Scientist: The target is the YcgN family cysteine cluster protein from Acetobacteraceae, possibly one domain of it. Numbering runs sequentially along each chain.
Target sequence: MTFWTQKTLAQLSNTEWESLCDGCGRCCTVRLRRANLRLLTRLGCPLLSPETGQCSDYANRHERMAHCKALNPENVGDWLPRTCAYRLVKEGKPLPEWHHLVCGDRERVHEGYSVRGWVVPMEPGMDPMKHLVGHEEG
Starting nanobody: QVQLVESGGGLVQSGDSLRLSCTASGRKISDLSVGWYRQAPGKRRELVADIDFDDSTNYADSVKGRFTISRDNTKDTVYLQMNSLKPEDTAVYYCNAIEFGVSRVYWGKGTQVTVSS

In silico complex, binder last:
């Protein structure tokens, strides 16, 4: 059996913990809260690389970006995207079939489920309300 | 499944106009947030224009005033009208769509636009 169906987040080894992230980049997108909706935008953290879907300065991300949170088993919650592997595991939900731990292919997430290619790094003067792509409850 | 098909690319001279079309199947275009991206050789893919689900539009600074994005929901098609084309507009142009309410993303195969001086 697979570790993510048998263990809580707190029980994961460091290797298991790091293996959960699929590199989708969606947690680094700009999302806005309006009443009971979370508004989704095309914009991303200035450090998010559209070419890779990954942070361009991972080592310094918390110093450079005030809103960048280090994840731990206690702070994983509904502020993360609904498809985030850490959130799914904490909620007792299955990983998607395109997740690399399920399908064995780390590139499947980039075939329609990640930020790669379409995300636009936020720049001064941009208005996130002009870049909406959808919304979700919560 | 959503499929996006671009058309309207070609070889033109500086100052000419072209209209690109992106036709969706599998979903109504009114349920999608659609963007046109372009990628020139050796350059990053860049957002050129987008139209969201309430018809709000955005344009890259390099194309403002020359390009117009629009949507025809009866034909499930998004258009990019490109006027006053310049050699710098030479690129493969890609249609991108994001499903409203679901974070699934689709790309077309691209259409080549070449603007000669």
């Amino acid at each position: 059996m697979t570790f993510w169906t048998q263990k809580t987040l707190a029980q994961l080894s460091n290797t298991e913990w790091e293996s959960l992230c699929d590199g989708c980049g969606r947690c680094c997108t700009v999302r806005l809260r309006r009443a009971n909706l979370r508004l989704l935008t095309r914009l991303g953290c200035p450090l998010l690389s559209p070419e890779t879907g990954q942070c361009s300065d991972y080592a310094n991300r918390h110093e450079r970006m005030a809103h960048c949170k280090a994840l731990n088993p206690e702070n994983v919650g509904d502020w993360l995207p609904r498809t985030c592997a850490y959130r799914l595991v904490k909620e007792g939900k299955p990983l998607p079939e395109w997740h690399h731990l399920v399908c064995g292919d780390r590139e499947r997430v980039h075939e329609g489920y990640s930020v790669r290619g379409w995300v636009v790094p936020m720049e001064p003067g941009m208005d996130p309300m002009k870049h909406l792509v959808g919304h979700e409850e919560g | 499944q959503v499929q996006l098909v671009e058309s309207g690319g070609g070889l033109v001279q500086s100052g000419d106009s072209l209209r690109l079309s992106c036709t969706a199947s599998g979903r109504k275009i009114s349920d999608l947030s659609v963007g046109w991206y372009r990628q020139a050789p050796g350059k990053r893919r860049e957002l050129v224009a987008d139209i969201d689900f309430d018809d709000s539009t955005n344009y890259a600074d390099s194309v403002k005033g020359r390009f117009t994005i629009s949507r025809d929901n009866t034909k499930d098609t998004v258009y990019l009208q490109m006027n006053s084309l310049k050699p710098e507009d030479t690129a493969v142009y890609y249609c991108n769509a994001i499903e409203f309410g679901v974070s699934r993303v689709y790309w077309g195969k691209g259409t080549q636009v070449t603007v000669s001086s």
The structures are computed models, and how well each design binds is likewise estimated by computation from its predicted interface, not measured.

Scientist: The first mutant carries four changes. In CDR2, aspartate 52 to alanine and asparagine 58 to threonine: Asp52 only grazes the target's Leu132, and Asn58 its Lys130 and His131. In CDR3, asparagine 96 to arginine and isoleucine 98 to threonine: Asn96 hydrogen-bonds to the target's Arg42, and Ile98 packs against its Trp118 and Val133. How does it fare?

Colleague: It ranks far lower than the start, which remains the incumbent. The model finds no dependable placement, so there are no new contacts to read. Arginine 96 would bring a positive charge towards the target's Arg42, a plausible problem, but four changes together leave the blame unassigned.

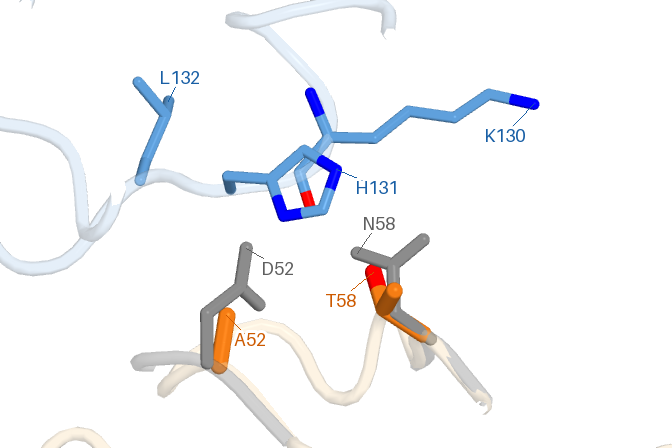
Binder changes asparagine 58 to threonine and aspartate 52 to alanine, laid onto the earlier design's pose: old side chains gray, new ones orange, target residues Lys130, His131 and Leu132 blue. Each close-up shows one of several predicted models, with close polar atoms joined by dashes; only those that persist from model to model count as bonds in the text.

Scientist: Next, aspartate 52 to asparagine in CDR2, with serine 103 to glycine in CDR3. Asp52 grazes the target's Leu132, while Ser103 uses its own backbone to hydrogen-bond to the target's Arg26. What happens?

Colleague: This mutant ranks higher and becomes the incumbent, with both changes carried forward. The Asn52 side chain now hydrogen-bonds to the backbone of the target's Leu132, and Gly103 keeps the backbone bond to Arg26. Elsewhere, the binder's Asp50 gains packing and a salt bridge with the target's Arg42. A neutral, polar side chain at 52 probably suits exposed backbone, though the two changes aren't separated.

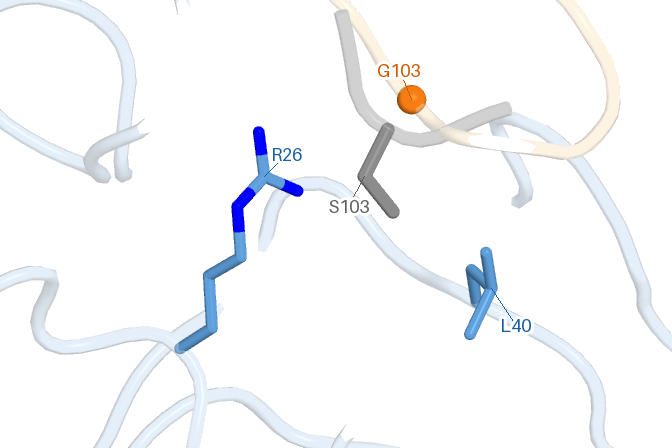
Binder change serine 103 to glycine, with target residues Arg26 and Leu40.

Scientist: Now serine 33 to aspartate, in CDR1. The Ser33 side chain hydrogen-bonds to the backbone of the target's Val133 and packs against that residue. Does a negative charge work there?

Colleague: Predicted binding is far weaker, so the incumbent stays. No reliable pose emerges, and the contacts can't explain the loss. Perhaps a charge is costly where a small neutral group sat, even with the target's Arg42 nearby.

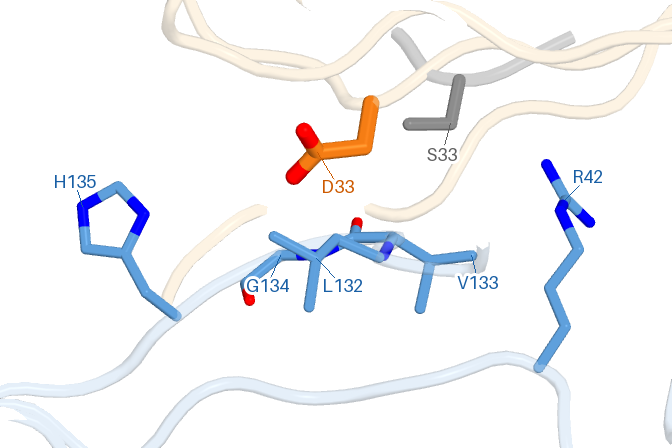
Binder change serine 33 to aspartate, with target residues Arg42, Leu132, Val133, Gly134 and His135.

Scientist: Another pair: phenylalanine 53 to tyrosine in CDR2 and valine 105 to arginine in CDR3. Phe53 packs against the target's Val133 and Gly134. Val105 pairs backbone to backbone with the target's Gly112 and packs on Gly112 and Trp118.

Colleague: The mutant is predicted to bind far worse, and neither change is kept. Again there is no trustworthy placement. Arginine is much larger than valine and charged, so it may not fit at 105, but the pair doesn't show which change does the harm.

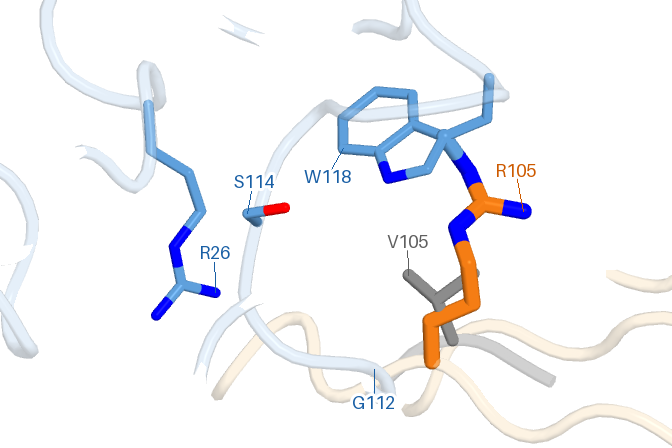
Binder change valine 105 to arginine, with target residues Arg26, Gly112, Ser114 and Trp118.

Scientist: Back to CDR1, with serine 33 to lysine. The incumbent's Ser33 still bonds to the backbone of the target's Val133 and packs there. Does the opposite charge do any better?

Colleague: No, it ranks far lower than the incumbent. Lys33 does reach the backbone of the target's Leu132 and packs on Val133, and the binder's Val102 gains a backbone bond to Arg26. But the binder loses Arg44's salt bridge with the target's Glu51, Asp50's packing on Arg42 and Asn96's bond to Arg42. The likely trouble is repulsion, since Lys33 sits close to the positively charged Arg42.

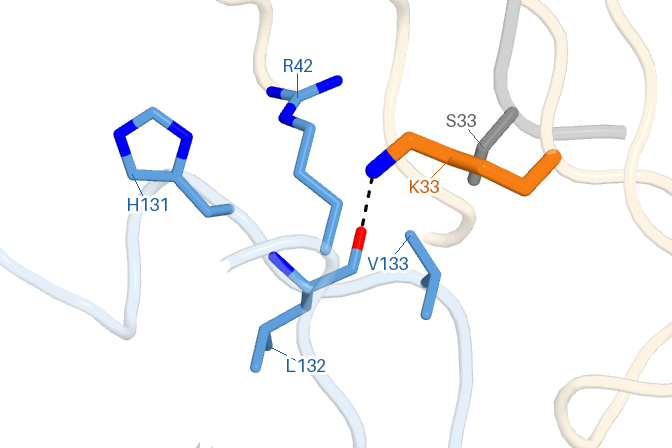
Binder change serine 33 to lysine, with target residues Arg42, His131, Leu132 and Val133.

Scientist: Consider asparagine 96 to histidine, in CDR3. Asn96 hydrogen-bonds to the target's Arg42. Can histidine take over?

Colleague: It is predicted to bind far more weakly, and asparagine stays. The model offers no confident arrangement to inspect. Histidine's bulkier ring may simply fit less well.

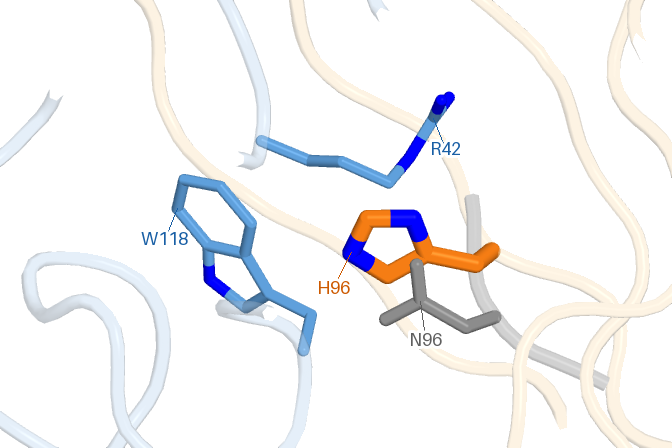
Binder change asparagine 96 to histidine, with target residues Arg42 and Trp118.

Scientist: Two polar residues go at once in the next mutant: serine 33 to alanine and asparagine 96 to isoleucine. Ser33 bonds to the target's Val133 backbone and packs on it; Asn96 bonds to the target's Arg42.

Colleague: Predicted binding is far weaker than the incumbent's, so both changes are dropped. Ala33 still packs on Val133, while Ile96 merely skims the target's Gly117 and Trp118. Neither new side chain can hydrogen-bond, which probably contributes, though the shares can't be divided here.

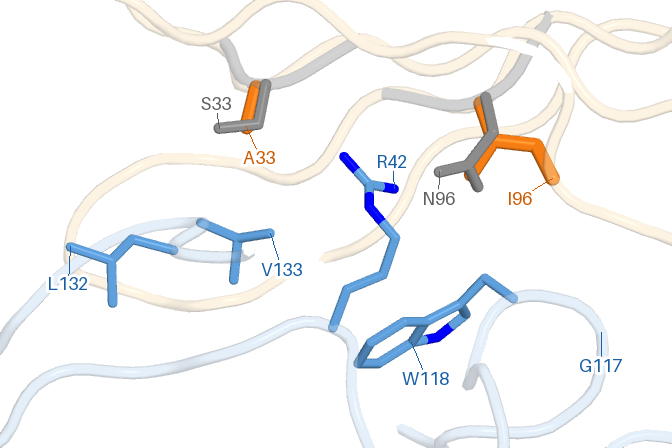
Binder changes serine 33 to alanine and asparagine 96 to isoleucine, with target residues Arg42, Gly117, Trp118, Leu132 and Val133.

Scientist: What about glycine 35 to serine, in CDR1? Gly35 sits near the target's Arg42 with hardly any contact.

Colleague: The mutant ranks lower, and glycine 35 is retained. Ser35 gains a hydrogen bond to Arg42, yet the binder's Asp50 loses its packing on that same arginine. The added side chain may disturb its neighbours; an extra bond is no guarantee of a better prediction.

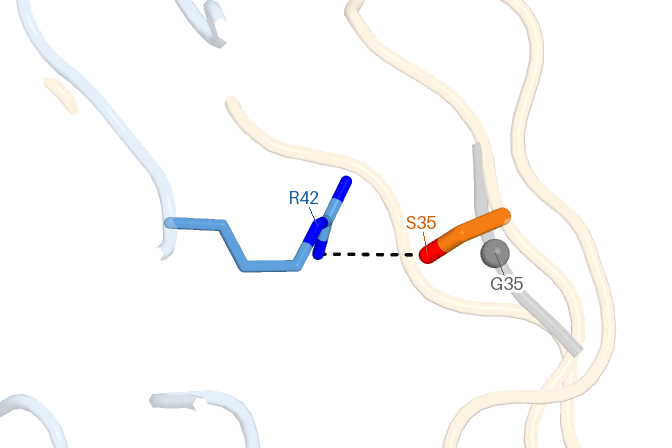
Binder change glycine 35 to serine, with target residue Arg42.

Scientist: Now serine 33 to leucine with glycine 103 to methionine. Ser33 has its bond and packing at the target's Val133, and Gly103 its backbone bond to Arg26.

Colleague: It is predicted to bind far worse, leaving the incumbent in place. No pose can be trusted. Both replacements are larger and greasier than what they replace, which may be hard to accommodate, but the two effects are entangled.

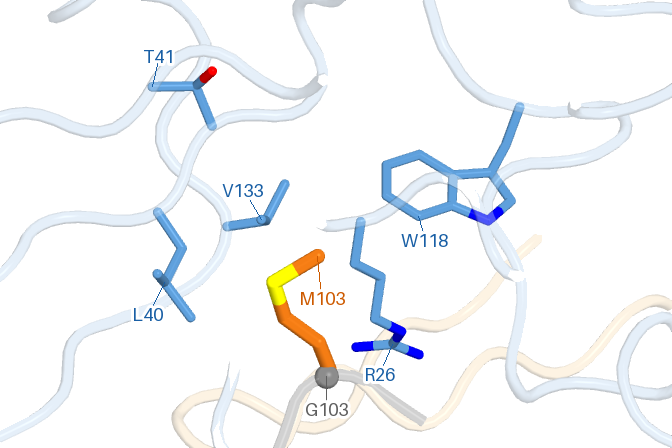
Binder change glycine 103 to methionine, with target residues Arg26, Leu40, Thr41, Trp118 and Val133.

Scientist: The next pair is valine 34 to tryptophan in CDR1 and phenylalanine 53 to valine in CDR2. Val34 is only marginally in touch with the target's Arg42; Phe53 packs on Val133 and Gly134.

Colleague: This one ranks lower than the incumbent. Trp34 is no better engaged than valine was, and Val53 has no lasting contact with the target. Valine is smaller than phenylalanine and lacks its ring, a likely reason for the lost packing, although Trp34 could also contribute to the poorer rank.

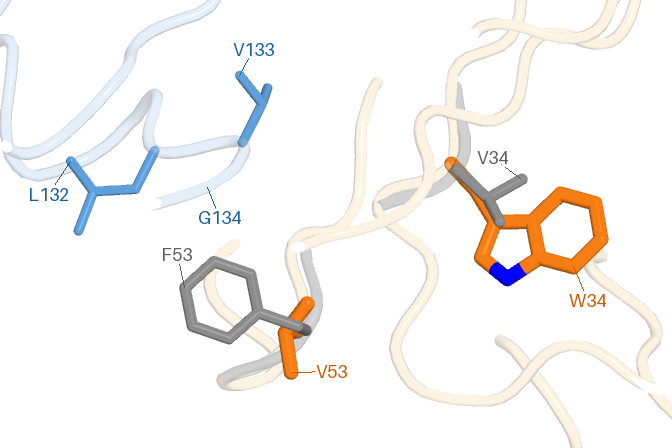
Binder changes phenylalanine 53 to valine and valine 34 to tryptophan, with target residues Leu132, Val133 and Gly134.

Scientist: Four changes again: aspartate 50 to tyrosine, phenylalanine 53 to methionine and asparagine 58 to leucine in CDR2, plus glycine 103 to glutamine in CDR3. Asp50 packs on and salt-bridges the target's Arg42. Phe53 packs on Val133 and Gly134. Asn58 bonds through its side chain to the backbone of Lys130 and packs on His131, while Gly103 has its backbone bond to Arg26.

Colleague: Predicted binding is far weaker, and none of the four survives. Tyr50 packs on Arg42 without the salt bridge, Met53 finds no steady partner, and Leu58 packs on His131 without the bond to Lys130. Gln103 only brushes the target's Arg26, Arg82, Gly112 and Tyr113. The binder's Ser33, Leu47 and Asn96 also lose contacts. Losing charged and polar partners probably hurts, but no single change can be blamed.

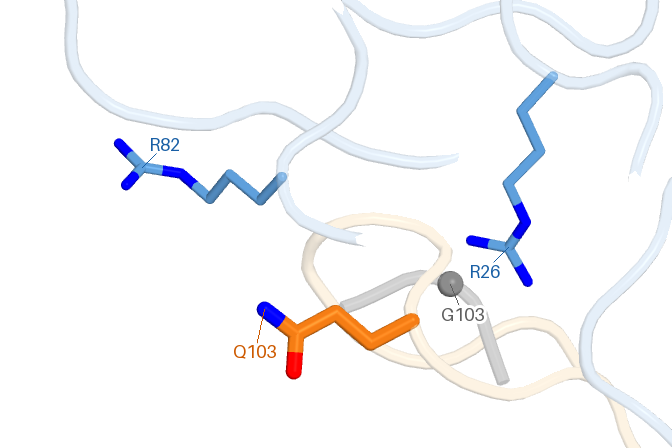
Binder change glycine 103 to glutamine, with target residues Arg26 and Arg82.

Scientist: Phenylalanine 53 to serine, then, on its own. The old ring packs on the target's Val133 and Gly134.

Colleague: The mutant is predicted to bind more weakly, so phenylalanine remains. Ser53 makes no stable contact with the target. Because this change stands alone, it shows a predicted cost at 53 itself, most likely from losing the large aromatic surface.

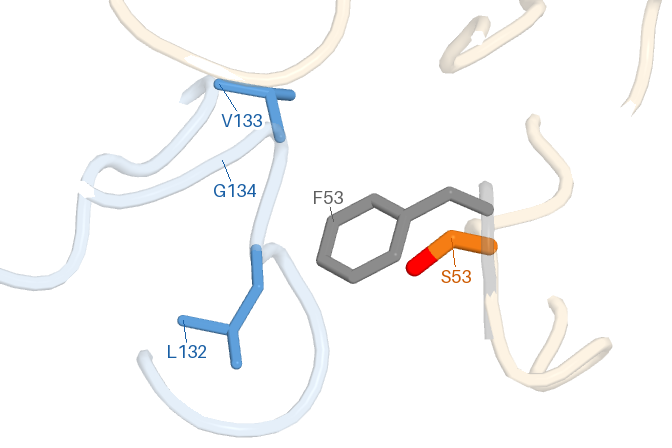
Binder change phenylalanine 53 to serine, with target residues Leu132, Val133 and Gly134.

Scientist: And asparagine 96 to isoleucine, also alone? Asn96 is still bonded to the target's Arg42.

Colleague: It ranks lower, and the incumbent holds. Ile96 packs on the target's Trp118 but loses the bond to Arg42, so greasy contact doesn't seem to repay the lost polarity. The drop was larger when alanine 33 came along too, which suggests that Ser33 matters as well.

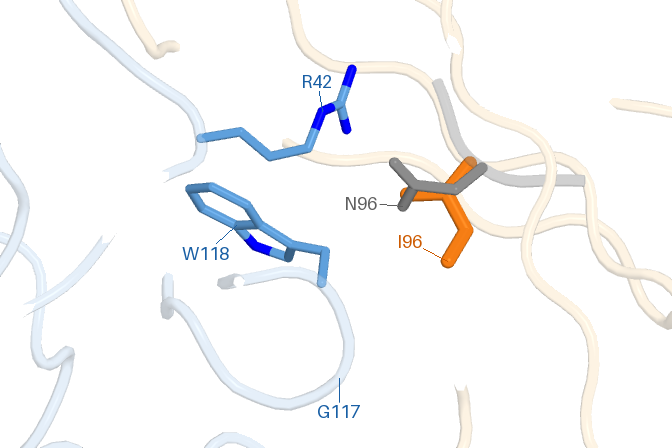
Binder change asparagine 96 to isoleucine, with target residues Arg42, Gly117 and Trp118.

Scientist: Aspartate 54 to glutamate, in CDR2. Asp54 has no steady contact with the target.

Colleague: This mutant is predicted to bind better and becomes the incumbent, with Glu54 carried forward. Glu54 has no steady contact either. It keeps the negative charge on a longer side chain, but the contacts don't explain the gain.

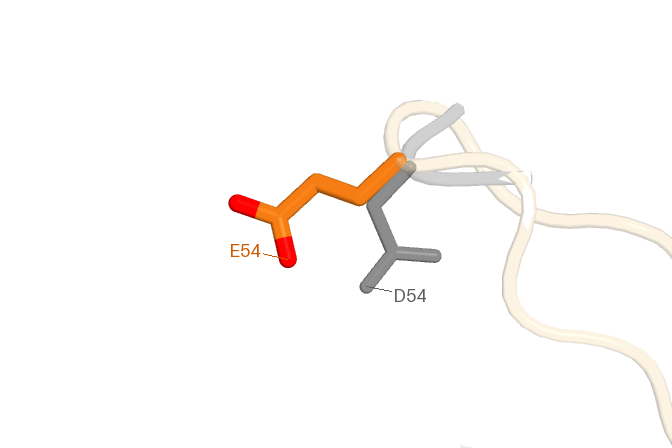
Binder change aspartate 54 to glutamate, with no target residue close enough to be drawn.

Scientist: This mutant combines phenylalanine 53 to tyrosine in CDR2 with three CDR3 changes: phenylalanine 100 to lysine, glycine 101 to aspartate and valine 105 to serine. Phe53 now packs on the target's Leu132, Val133, Gly134 and His135, and Phe100 on Gly134. Gly101 lies loosely near Arg82, His135 and Glu136. Val105 pairs with the Gly112 backbone and packs on Gly112 and Trp118.

Colleague: It ranks higher, and all four changes are adopted. Tyr53 keeps its packing except on Leu132. Lys100 pairs backbone to backbone with His135, while Asp101 stays loosely near that residue. Ser105 keeps its backbone pairing, and its side chain adds bonds to the Gly112 backbone and to Trp118. Asn96 loses its bond to Arg42. The small, polar Ser105 may help, but the gain belongs to the group.

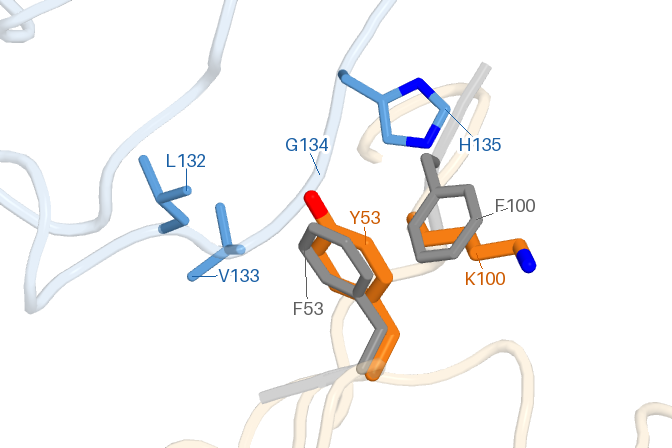
Binder changes phenylalanine 53 to tyrosine and phenylalanine 100 to lysine, with target residues Leu132, Val133, Gly134 and His135.

Scientist: Which design comes out on top overall?

Colleague: That last mutant, which ranks far higher than the start. It combines Asn52, Tyr53, Glu54, Lys100, Asp101, Gly103 and Ser105.
Final nanobody: QVQLVESGGGLVQSGDSLRLSCTASGRKISDLSVGWYRQAPGKRRELVADINYEDSTNYADSVKGRFTISRDNTKDTVYLQMNSLKPEDTAVYYCNAIEKDVGRSYWGKGTQVTVSS

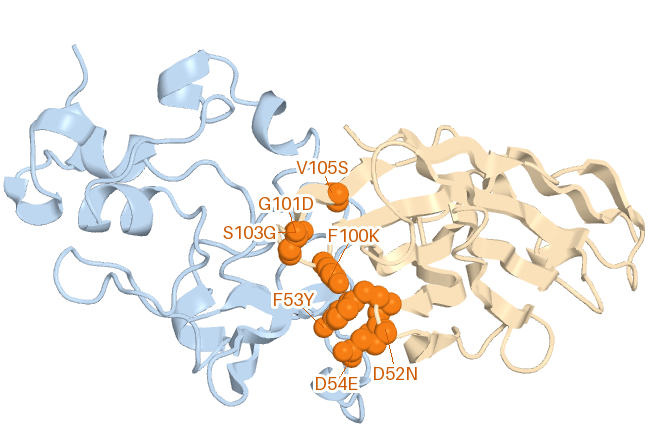
The whole final complex, target pale blue and binder pale orange, with the side chains that differ from the start as orange spheres.

Scientist: So what does this target want from a binder?

Colleague: The predictions favor a small, neutral, polar serine at 33, against the target's Val133; either charge there costs a lot. They favor asparagine at 96 over histidine or isoleucine, although the final design does without its bond to Arg42, so that bond can't be the whole story. Position 53 favors a broad aromatic ring over serine, and tyrosine is acceptable in the final combination.

Asparagines at 52 and 58 suit the exposed backbone of the target's Leu132 and Lys130, though neither was tested alone. Glycine looks best at 35. At 103 it keeps the backbone bond to Arg26, and the larger replacements appeared only in losing groups. At 105, small and polar serine belongs to the best design, while arginine came in a failed pair. Glutamate at 54 is favored without a visible reason.

Around these, the model keeps Tyr37, Ile98 and Trp107 packed near the target's Trp118, Arg44 paired with Glu51, Asp50 against Arg42 and Arg104 against Tyr113. Those are sensible to preserve, though most were never varied. The main things to avoid are positive charge beside Arg42, bulk in tight spots, and trading polar contacts for greasy ones.